Reading a minibinder interface on an aminotransferase

The binder covers a surface with two main parts: a helical face near the target's N-terminus, where leucines lie among charged and aromatic side chains, and a stretch of loop and strand that offers backbone hydrogen bonds beside nonpolar patches. The target is a class I/II-fold pyridoxal phosphate-dependent aminotransferase from Bacteroidota, possibly just one domain of it. All structures and binding effects here are inferred by computation, not observed.

Target sequence: MGDRYESHLRKLRQTLRINSLQYRRAIAEYFPAETRISQPQGGFFLWVELDKRISTVELYKMALKQGISIAPGRMFTLQNQFDNCMRLRYGLPWSDQLEHTLKTLGTLAKSLYTL

Starting binder, a 94-residue miniprotein: MSWDEKVLKLADKVEKQVNELWEKQFPGHIFLLNPFDYHFLPLSEEQKKEFEKFIEEVKEEARFLLKTFPEEKEKIKEYLILKNGIPEYLLKEQ

Predicted starting complex, target first:
Amino acid sequence: MGDRYESHLRKLRQTLRINSLQYRRAIAEYFPAETRISQPQGGFFLWVELDKRISTVELYKMALKQGISIAPGRMFTLQNQFDNCMRLRYGLPWSDQLEHTLKTLGTLAKSLYTL
Amino acid sequence: MSWDEKVLKLADKVEKQVNELWEKQFPGHIFLLNPFDYHFLPLSEEQKKEFEKFIEEVKEEARFLLKTFPEEKEKIKEYLILKNGIPEYLLKEQ
Repeated sequence: MGDRYESHLRKLRQTLRINSLQYRRAIAEYFPAETRISQPQGGFFLWVELDKRISTVELYKMALKQGISIAPGRMFTLQNQFDNCMRLRYGLPWSDQLEHTLKTLGTLAKSLYTL
Repeated sequence: MSWDEKVLKLADKVEKQVNELWEKQFPGHIFLLNPFDYHFLPLSEEQKKEFEKFIEEVKEEARFLLKTFPEEKEKIKEYLILKNGIPEYLLKEQ
């Protein structure tokens, strides 16, 4: 019988939908104004595209020093592309700590405009 | 134990093991990346071996469930991917 599975899957999907909305709101508030977001169907990731001037490899290095890890988009290609993109996992329950983390990322991203 | 109880139990086990491993190796660190993308982390050789052991155990258990319950294969994959972030290449039958 799959009743427990269907109930757990439904709750999981609802949680992911709510978390995705919270991430989008926080990114709109804290990240550079030009930031674009897409969400692959069926995944638990957001694909985030920053201004072309912002290197997410550099953002990764700065964030790591603050105890935050992200996945730079360049790591998902063999070609020289996605230098201003990153993948963010949104499967964690929303919290004040997570909102602060996204605010910190936004601040770091804005600092990279000046190169 | 039914297939759905086994999938839910495995998913809970994987989540618990990931949380314990991350907190042990990187106390207080915030991970906005897939747990299975551990190569993005600055790991020592000993830490890398722990992650590799964990990944192999997850792969073995997940593939066993897929082999045991082939009619439920797509449901099992969907749940493990959504809940745990298990990469699809670990869920292939080889």

The binder's first and third helices meet the helical face, from target R4 to L16. A long binder loop pairs its backbone with target G67, S69 and R89, then continues toward Y60 and M75. Each step alters the running best, initially the starting binder. Substitutions always refer to the binder, and those made together share one outcome.

Step 1 makes D4L/L8R/L41E, and the predicted effect is strongly negative. In the first helix, binder L4 gains packing on target R4, Y5 and H8, while R8 hydrogen-bonds to target H8 but gives up leucine's contact with R4. In the loop, E41 hydrogen-bonds to target S69. A positive charge near the target's arginine may be costly, and binder Y79 also loses target H8 and L9.

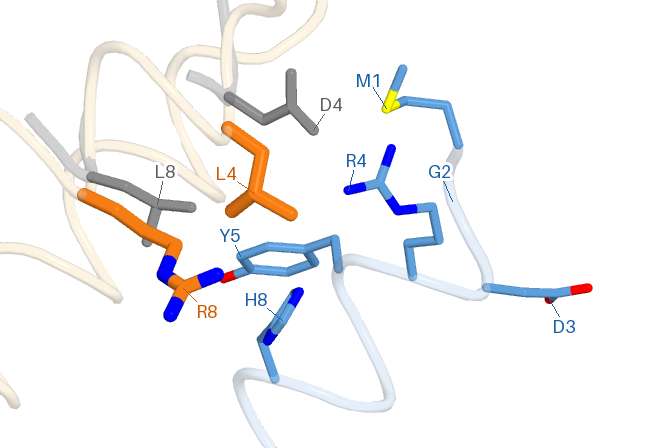
D4L and L8R beside target R4, Y5 and H8, with old side chains gray, new ones orange and target residues blue. These views use one predicted model apiece and draw its polar contacts as dashes; some don't hold up in repeat predictions, and the text doesn't count them.

Step 2, I30K/Y79F/G85K, also has a strongly negative predicted effect. Binder K30 keeps the loop's backbone bonds but loses isoleucine's packing on target Q97. F79 retains the tyrosine's contacts, while K85 reaches target F44 and brings a like charge close to R89. The lysines are therefore the likelier culprits.

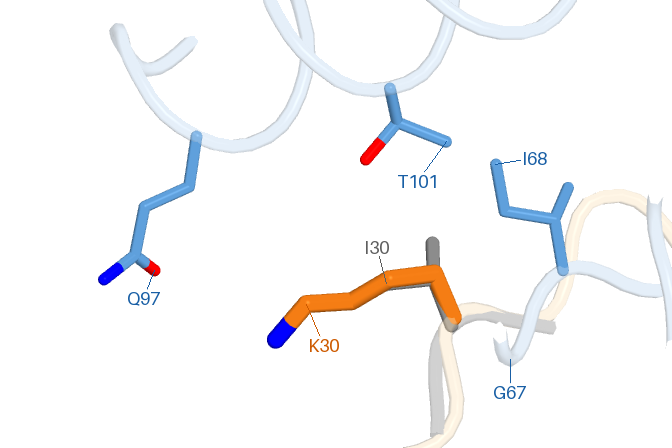
I30K with target G67, I68, Q97 and T101.

With F31V/F40E in step 3, the predicted effect is sharply negative. Binder position 31 only grazes the target before and after. E40 still touches target M75 but loses the backbone hydrogen bond to Y60, and a carboxylate is probably a poor partner for methionine's nonpolar side chain.

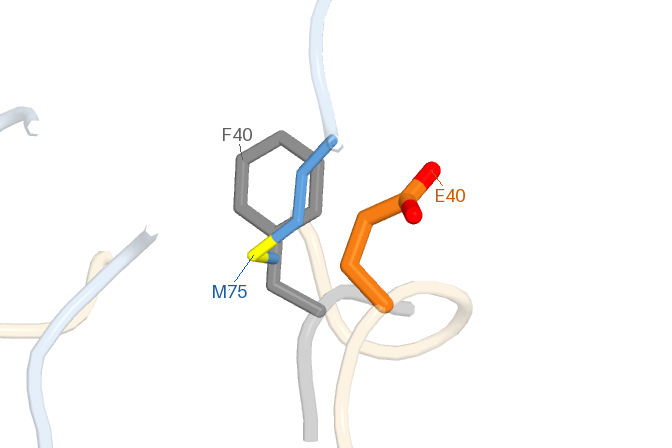
F40E beside target M75, with the old binder laid onto the new pose.

Step 4 tries D4E/L8V/Y79I, with a large negative predicted effect. Binder E4 gains contacts at the target's N-terminus, but V8 no longer reaches target R4. In the third helix, Y79 lies across target Y5, H8, L9 and L12, whereas isoleucine keeps only Y5. Short branched side chains appear unable to span this face.

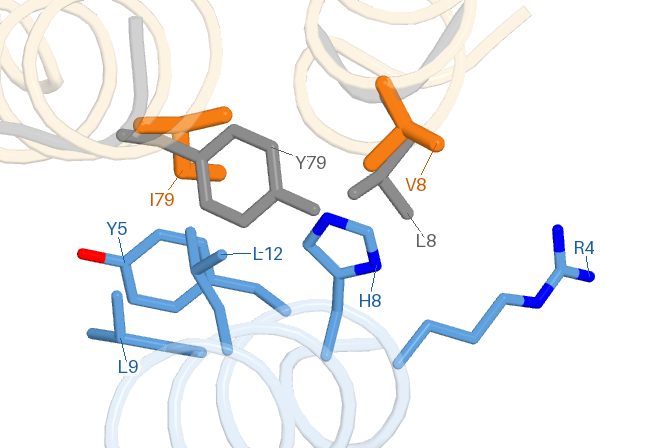
Y79I and L8V with target R4, Y5, H8, L9 and L12.

For step 5, E5Q/Y79S, the predicted effect is again strongly negative. Neutral Q5 cannot keep the binder's salt bridge to target R4, and S79 touches only target Y5. Both a charge pair and a broad ring contact disappear, and either could matter.

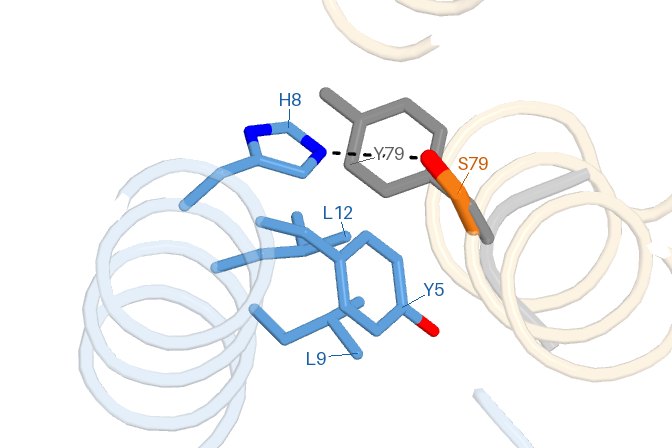
Y79S facing target Y5, H8, L9 and L12.

Step 6 introduces F31Y/K83M, and the predicted effect is heavily negative. Binder Y31 stays as peripheral as the phenylalanine, and M83 rests on target L12 as the lysine does. Binder L32 loses target I70, but such small shifts do not explain the size of the drop.

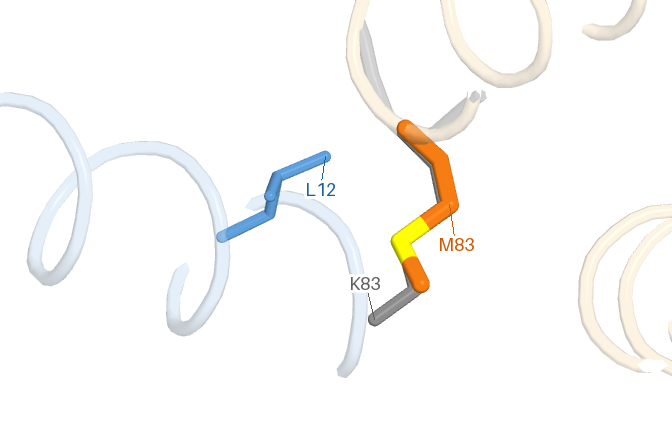
K83M beside target L12.

The predicted effect of N34T/K75A/L82M, step 7, is negative. Binder position 34 moves from target F45 to R89, and M82 adds target L9 and R13 to the leucine's contacts with L12 and L16. Alanine at 75 removes a salt bridge to target E6, which may outweigh that extra packing.

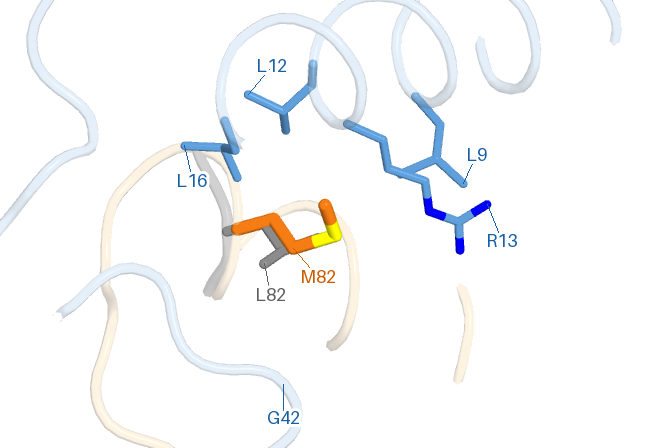
L82M with target L9, L12, R13, L16 and G42.

Step 8 brings L32F/L41Y, whose predicted effect is negative. Binder L32 sits against target I70 and L88. Phenylalanine keeps the backbone bonds and reaches toward target Y23, L98 and L102, while Y41 settles on target S69. However, binder H29 and I30 lose contacts, suggesting that the added bulk displaces the loop.

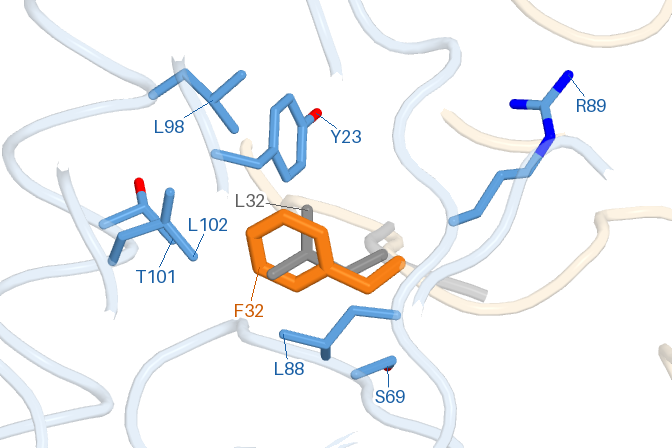
L32F among target Y23, S69, L88, R89, L98, T101 and L102.

G28N/L33Y/L41I follows in step 9, with a strongly negative predicted effect. Binder Y33 adds target A71 to the leucine's contacts with S69 and I70, while positions 28 and 41 remain marginal. Binder L32 and N34 lose packing on target I70 and F45. Replacing glycine may strain the loop, though the contacts leave the cause unclear.

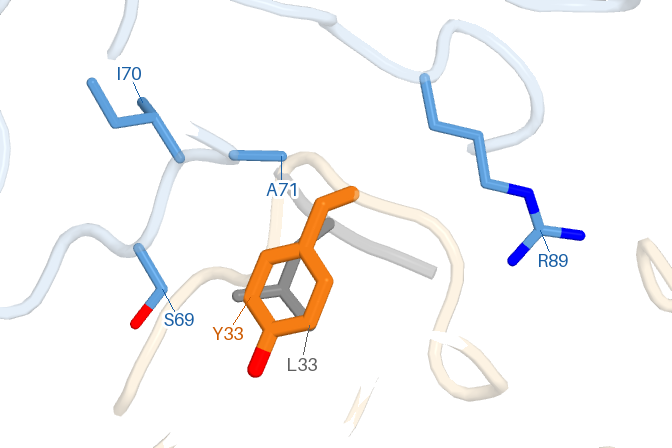
L33Y with target S69, I70, A71 and R89.

In step 10, I30F/K83P has a negative predicted effect. Binder F30 extends the isoleucine's contacts to target L92 and L98, and P83 still touches target L12. Proline lacks the backbone amide hydrogen that a helix uses, so it could be masking any benefit from the ring.

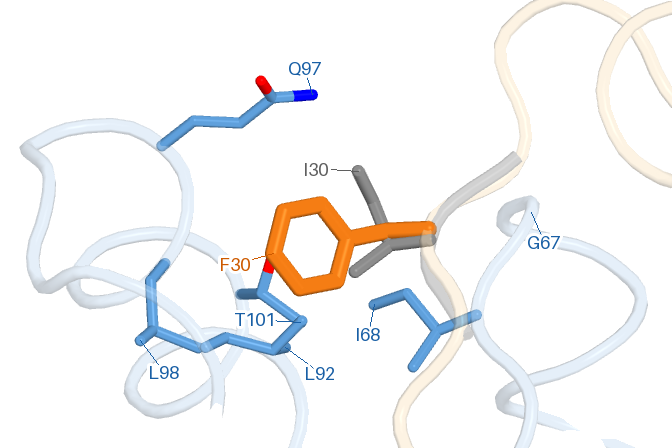
I30F with target G67, I68, L92, Q97, L98 and T101.

Step 11 pairs F40G/E60Q, and the predicted effect is negative. Binder G40 keeps the backbone bond to target Y60 but has no side chain to lay on M75. Binder position 60 has no steady target contact either way, so the missing ring is the more plausible cause.

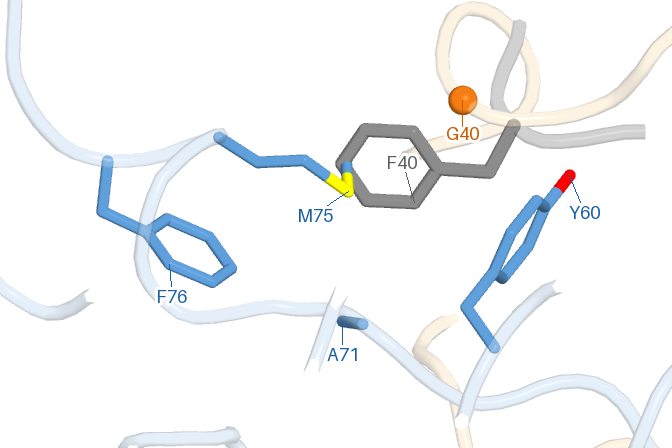
F40G near target Y60, A71, M75 and F76.

For I30V/N34D/L41F in step 12, the predicted effect comes out negative. The shorter binder V30 keeps target T101 but loses Q97, and D34 stays on target F45. F41 gains target L64 and S69, while binder H29 loses its hold on S69, so the loop seems to trade contacts unfavorably.

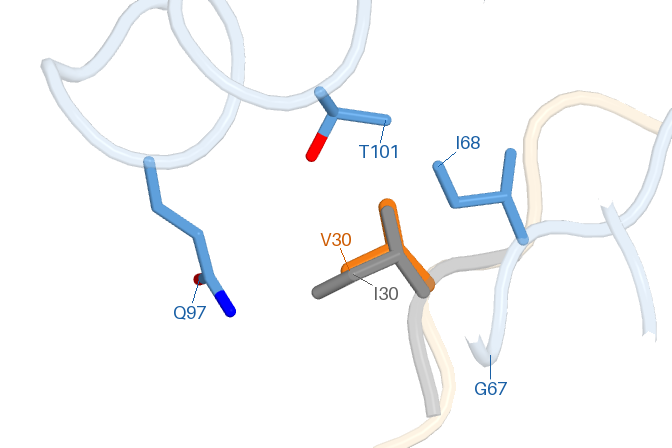
I30V with target G67, I68, Q97 and T101.

Step 13, W3F/L32M, gives a negative predicted effect. Binder F3 packs on target Y5 as tryptophan does. M32 keeps the leucine's contacts and adds target Y23, T101 and L102. The contacts offer no clear explanation, although ordering a flexible methionine generally has a cost.

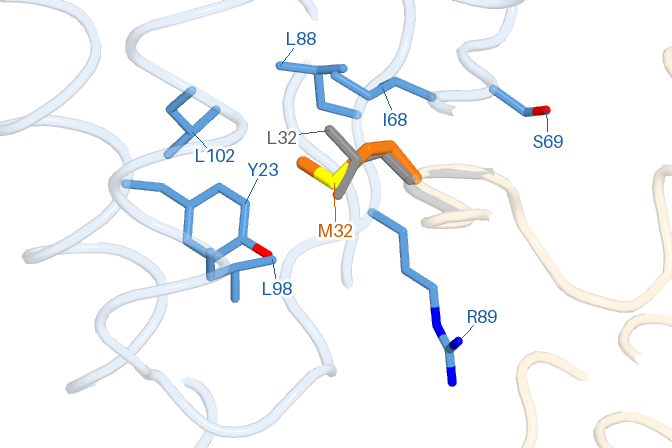
L32M among target Y23, I68, S69, L88, R89, L98 and L102.

Step 14 makes L8F/E78L, and the predicted effect is positive. Binder F8 adds target Y5 to the leucine's contacts with R4 and H8, and binder D4 gains a salt bridge to target R4. L78 gives up the glutamate's salt bridge to target R13 but stays on L9. A ring plausibly suits the aromatic neighbors, and leucine suits leucine, though neither substitution is tested alone. Both are carried into the new running best.

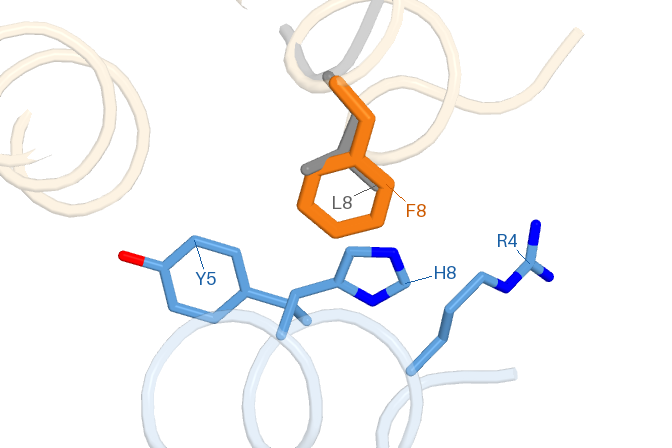
L8F with target R4, Y5 and H8.

Against that design, step 15's I30W/L33S/L82M has a negative predicted effect. Binder W30 reaches target L92 and L98, and S33 hydrogen-bonds to target S69. Yet binder H29 loses its bonds to the target backbone, and M82 now only skims the leucine's former partners, L12 and L16. Those losses may outweigh the gains.

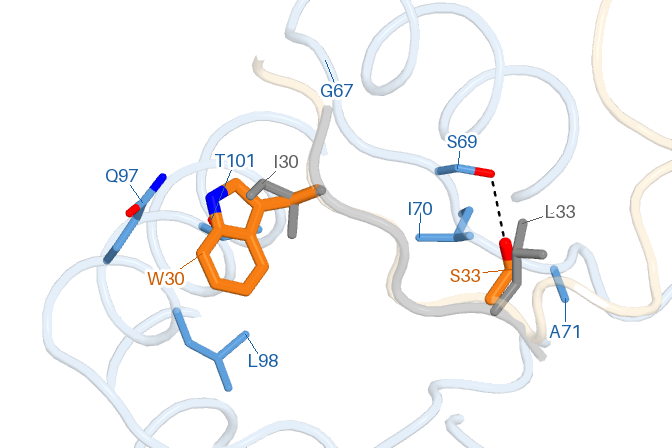
I30W and L33S with target G67, S69, I70, A71, Q97, L98 and T101.

Step 16 tests Y79I/N84E, and the predicted effect is strongly negative. Binder I79 keeps target Y5 but loses H8 and L12, and binder K75 loses its backbone bond to Y5. Since E84 merely brushes target F44, the loss of the ring at 79 is the likelier reason.

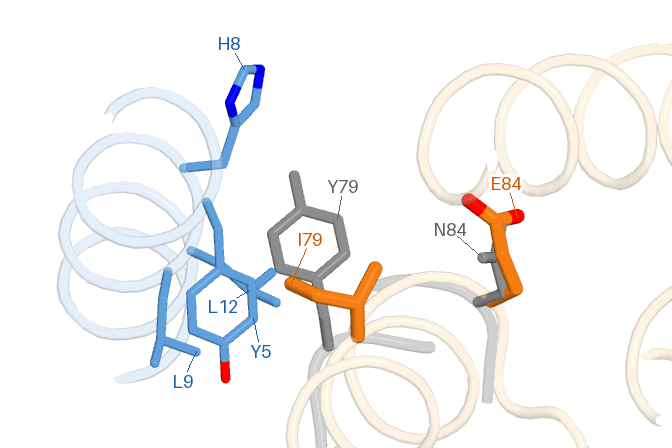
Y79I and N84E, shown with target Y5, H8, L9 and L12.

With S2Q/L32F/L41I in step 17, the predicted effect is negative. Binder positions 2 and 41 contribute little before or after. F32 again spreads toward target Y23 and L102, and binder I30 again loses target Q97. The repetition suggests that a larger residue here unsettles its neighbors.

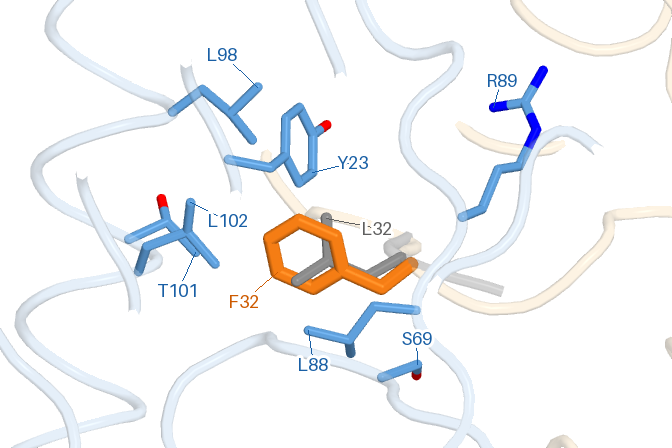
L32F with target Y23, S69, L88, R89, L98, T101 and L102.

Step 18 installs I30K/F40K, for a negative predicted effect. Binder K30 keeps its backbone bonds but packs on neither target Q97 nor T101. K40 hydrogen-bonds to the backbone of target M75, yet loses the phenylalanine's contacts with Y60, A71 and F76. Both sites appear to prefer nonpolar side chains.

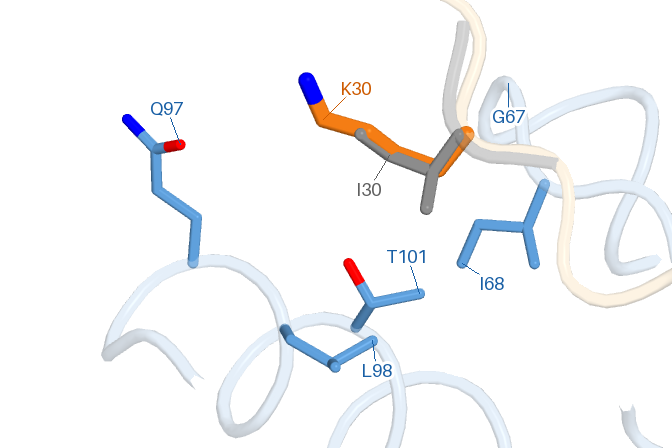
I30K with target G67, I68, Q97, L98 and T101.

In step 19, H29F/F31H/I81Y has a positive predicted effect. Binder F29 gives up the histidine's hydrogen bonds and rests on target G67. H31, unlike the barely engaged phenylalanine, hydrogen-bonds to target S69 and, through its backbone, to R89. Y81 packs on target F44 as isoleucine does, and binder W22 and L33 gain contacts with target R89. Moving the polar ring along the loop may seat it better, but no substitution can be credited alone. All three are kept.

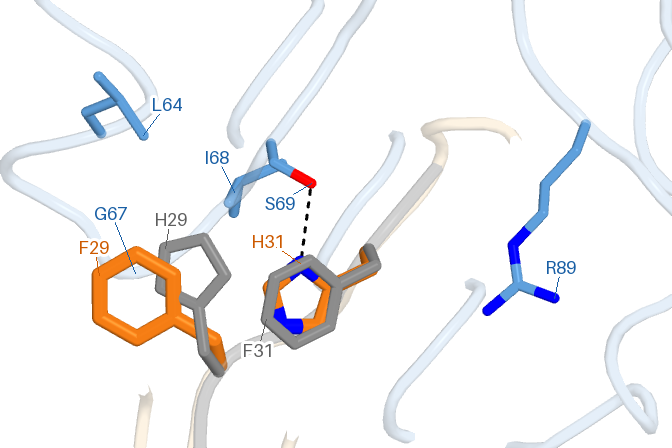
H29F and F31H with target L64, G67, I68, S69 and R89.

The best design overall thus carries L8F/H29F/F31H/E78L/I81Y. It is predicted to improve on the start, and its interface is modelled with confidence.

Final binder: MSWDEKVFKLADKVEKQVNELWEKQFPGFIHLLNPFDYHFLPLSEEQKKEFEKFIEEVKEEARFLLKTFPEEKEKIKLYLYLKNGIPEYLLKEQ

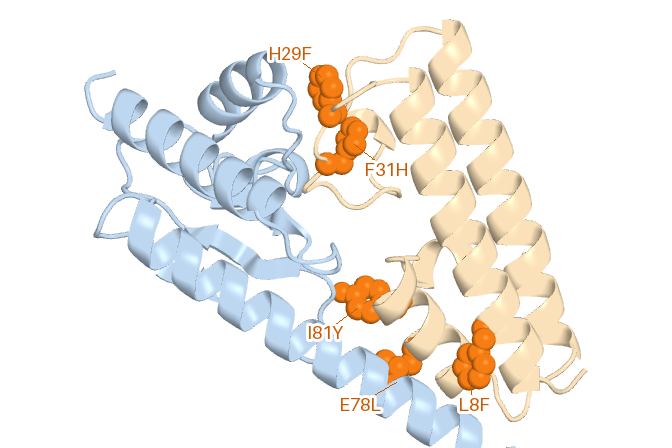
The whole final complex, with the target pale blue, the binder pale orange and side chains that differ from the start as orange spheres.

On the helical face, the predictions favor aromatic rings at binder positions 8 and 79 against target Y5 and H8, with leucines at 78 and 82 covering target L9, L12 and L16. They also favor keeping the charge pairs: binder D4 and E5 with target R4, and binder K75 with target E6. Binder D37 pairs with target R87, though it is never varied.

In the loop, the predictions favor backbone pairing with target G67, S69 and R89, supported by binder I30, L32 and L33, with histidine at 31 alongside phenylalanine at 29. Binder F40 covers target M75 and F76, and Y81 meets target F44. Because every step combines substitutions, these preferences remain inferences. The changes to avoid appear to be small side chains at 79, charge or glycine at 40, lysine at 30, and extra bulk at 30 or 32, where touching more of the target does not bring better predicted binding.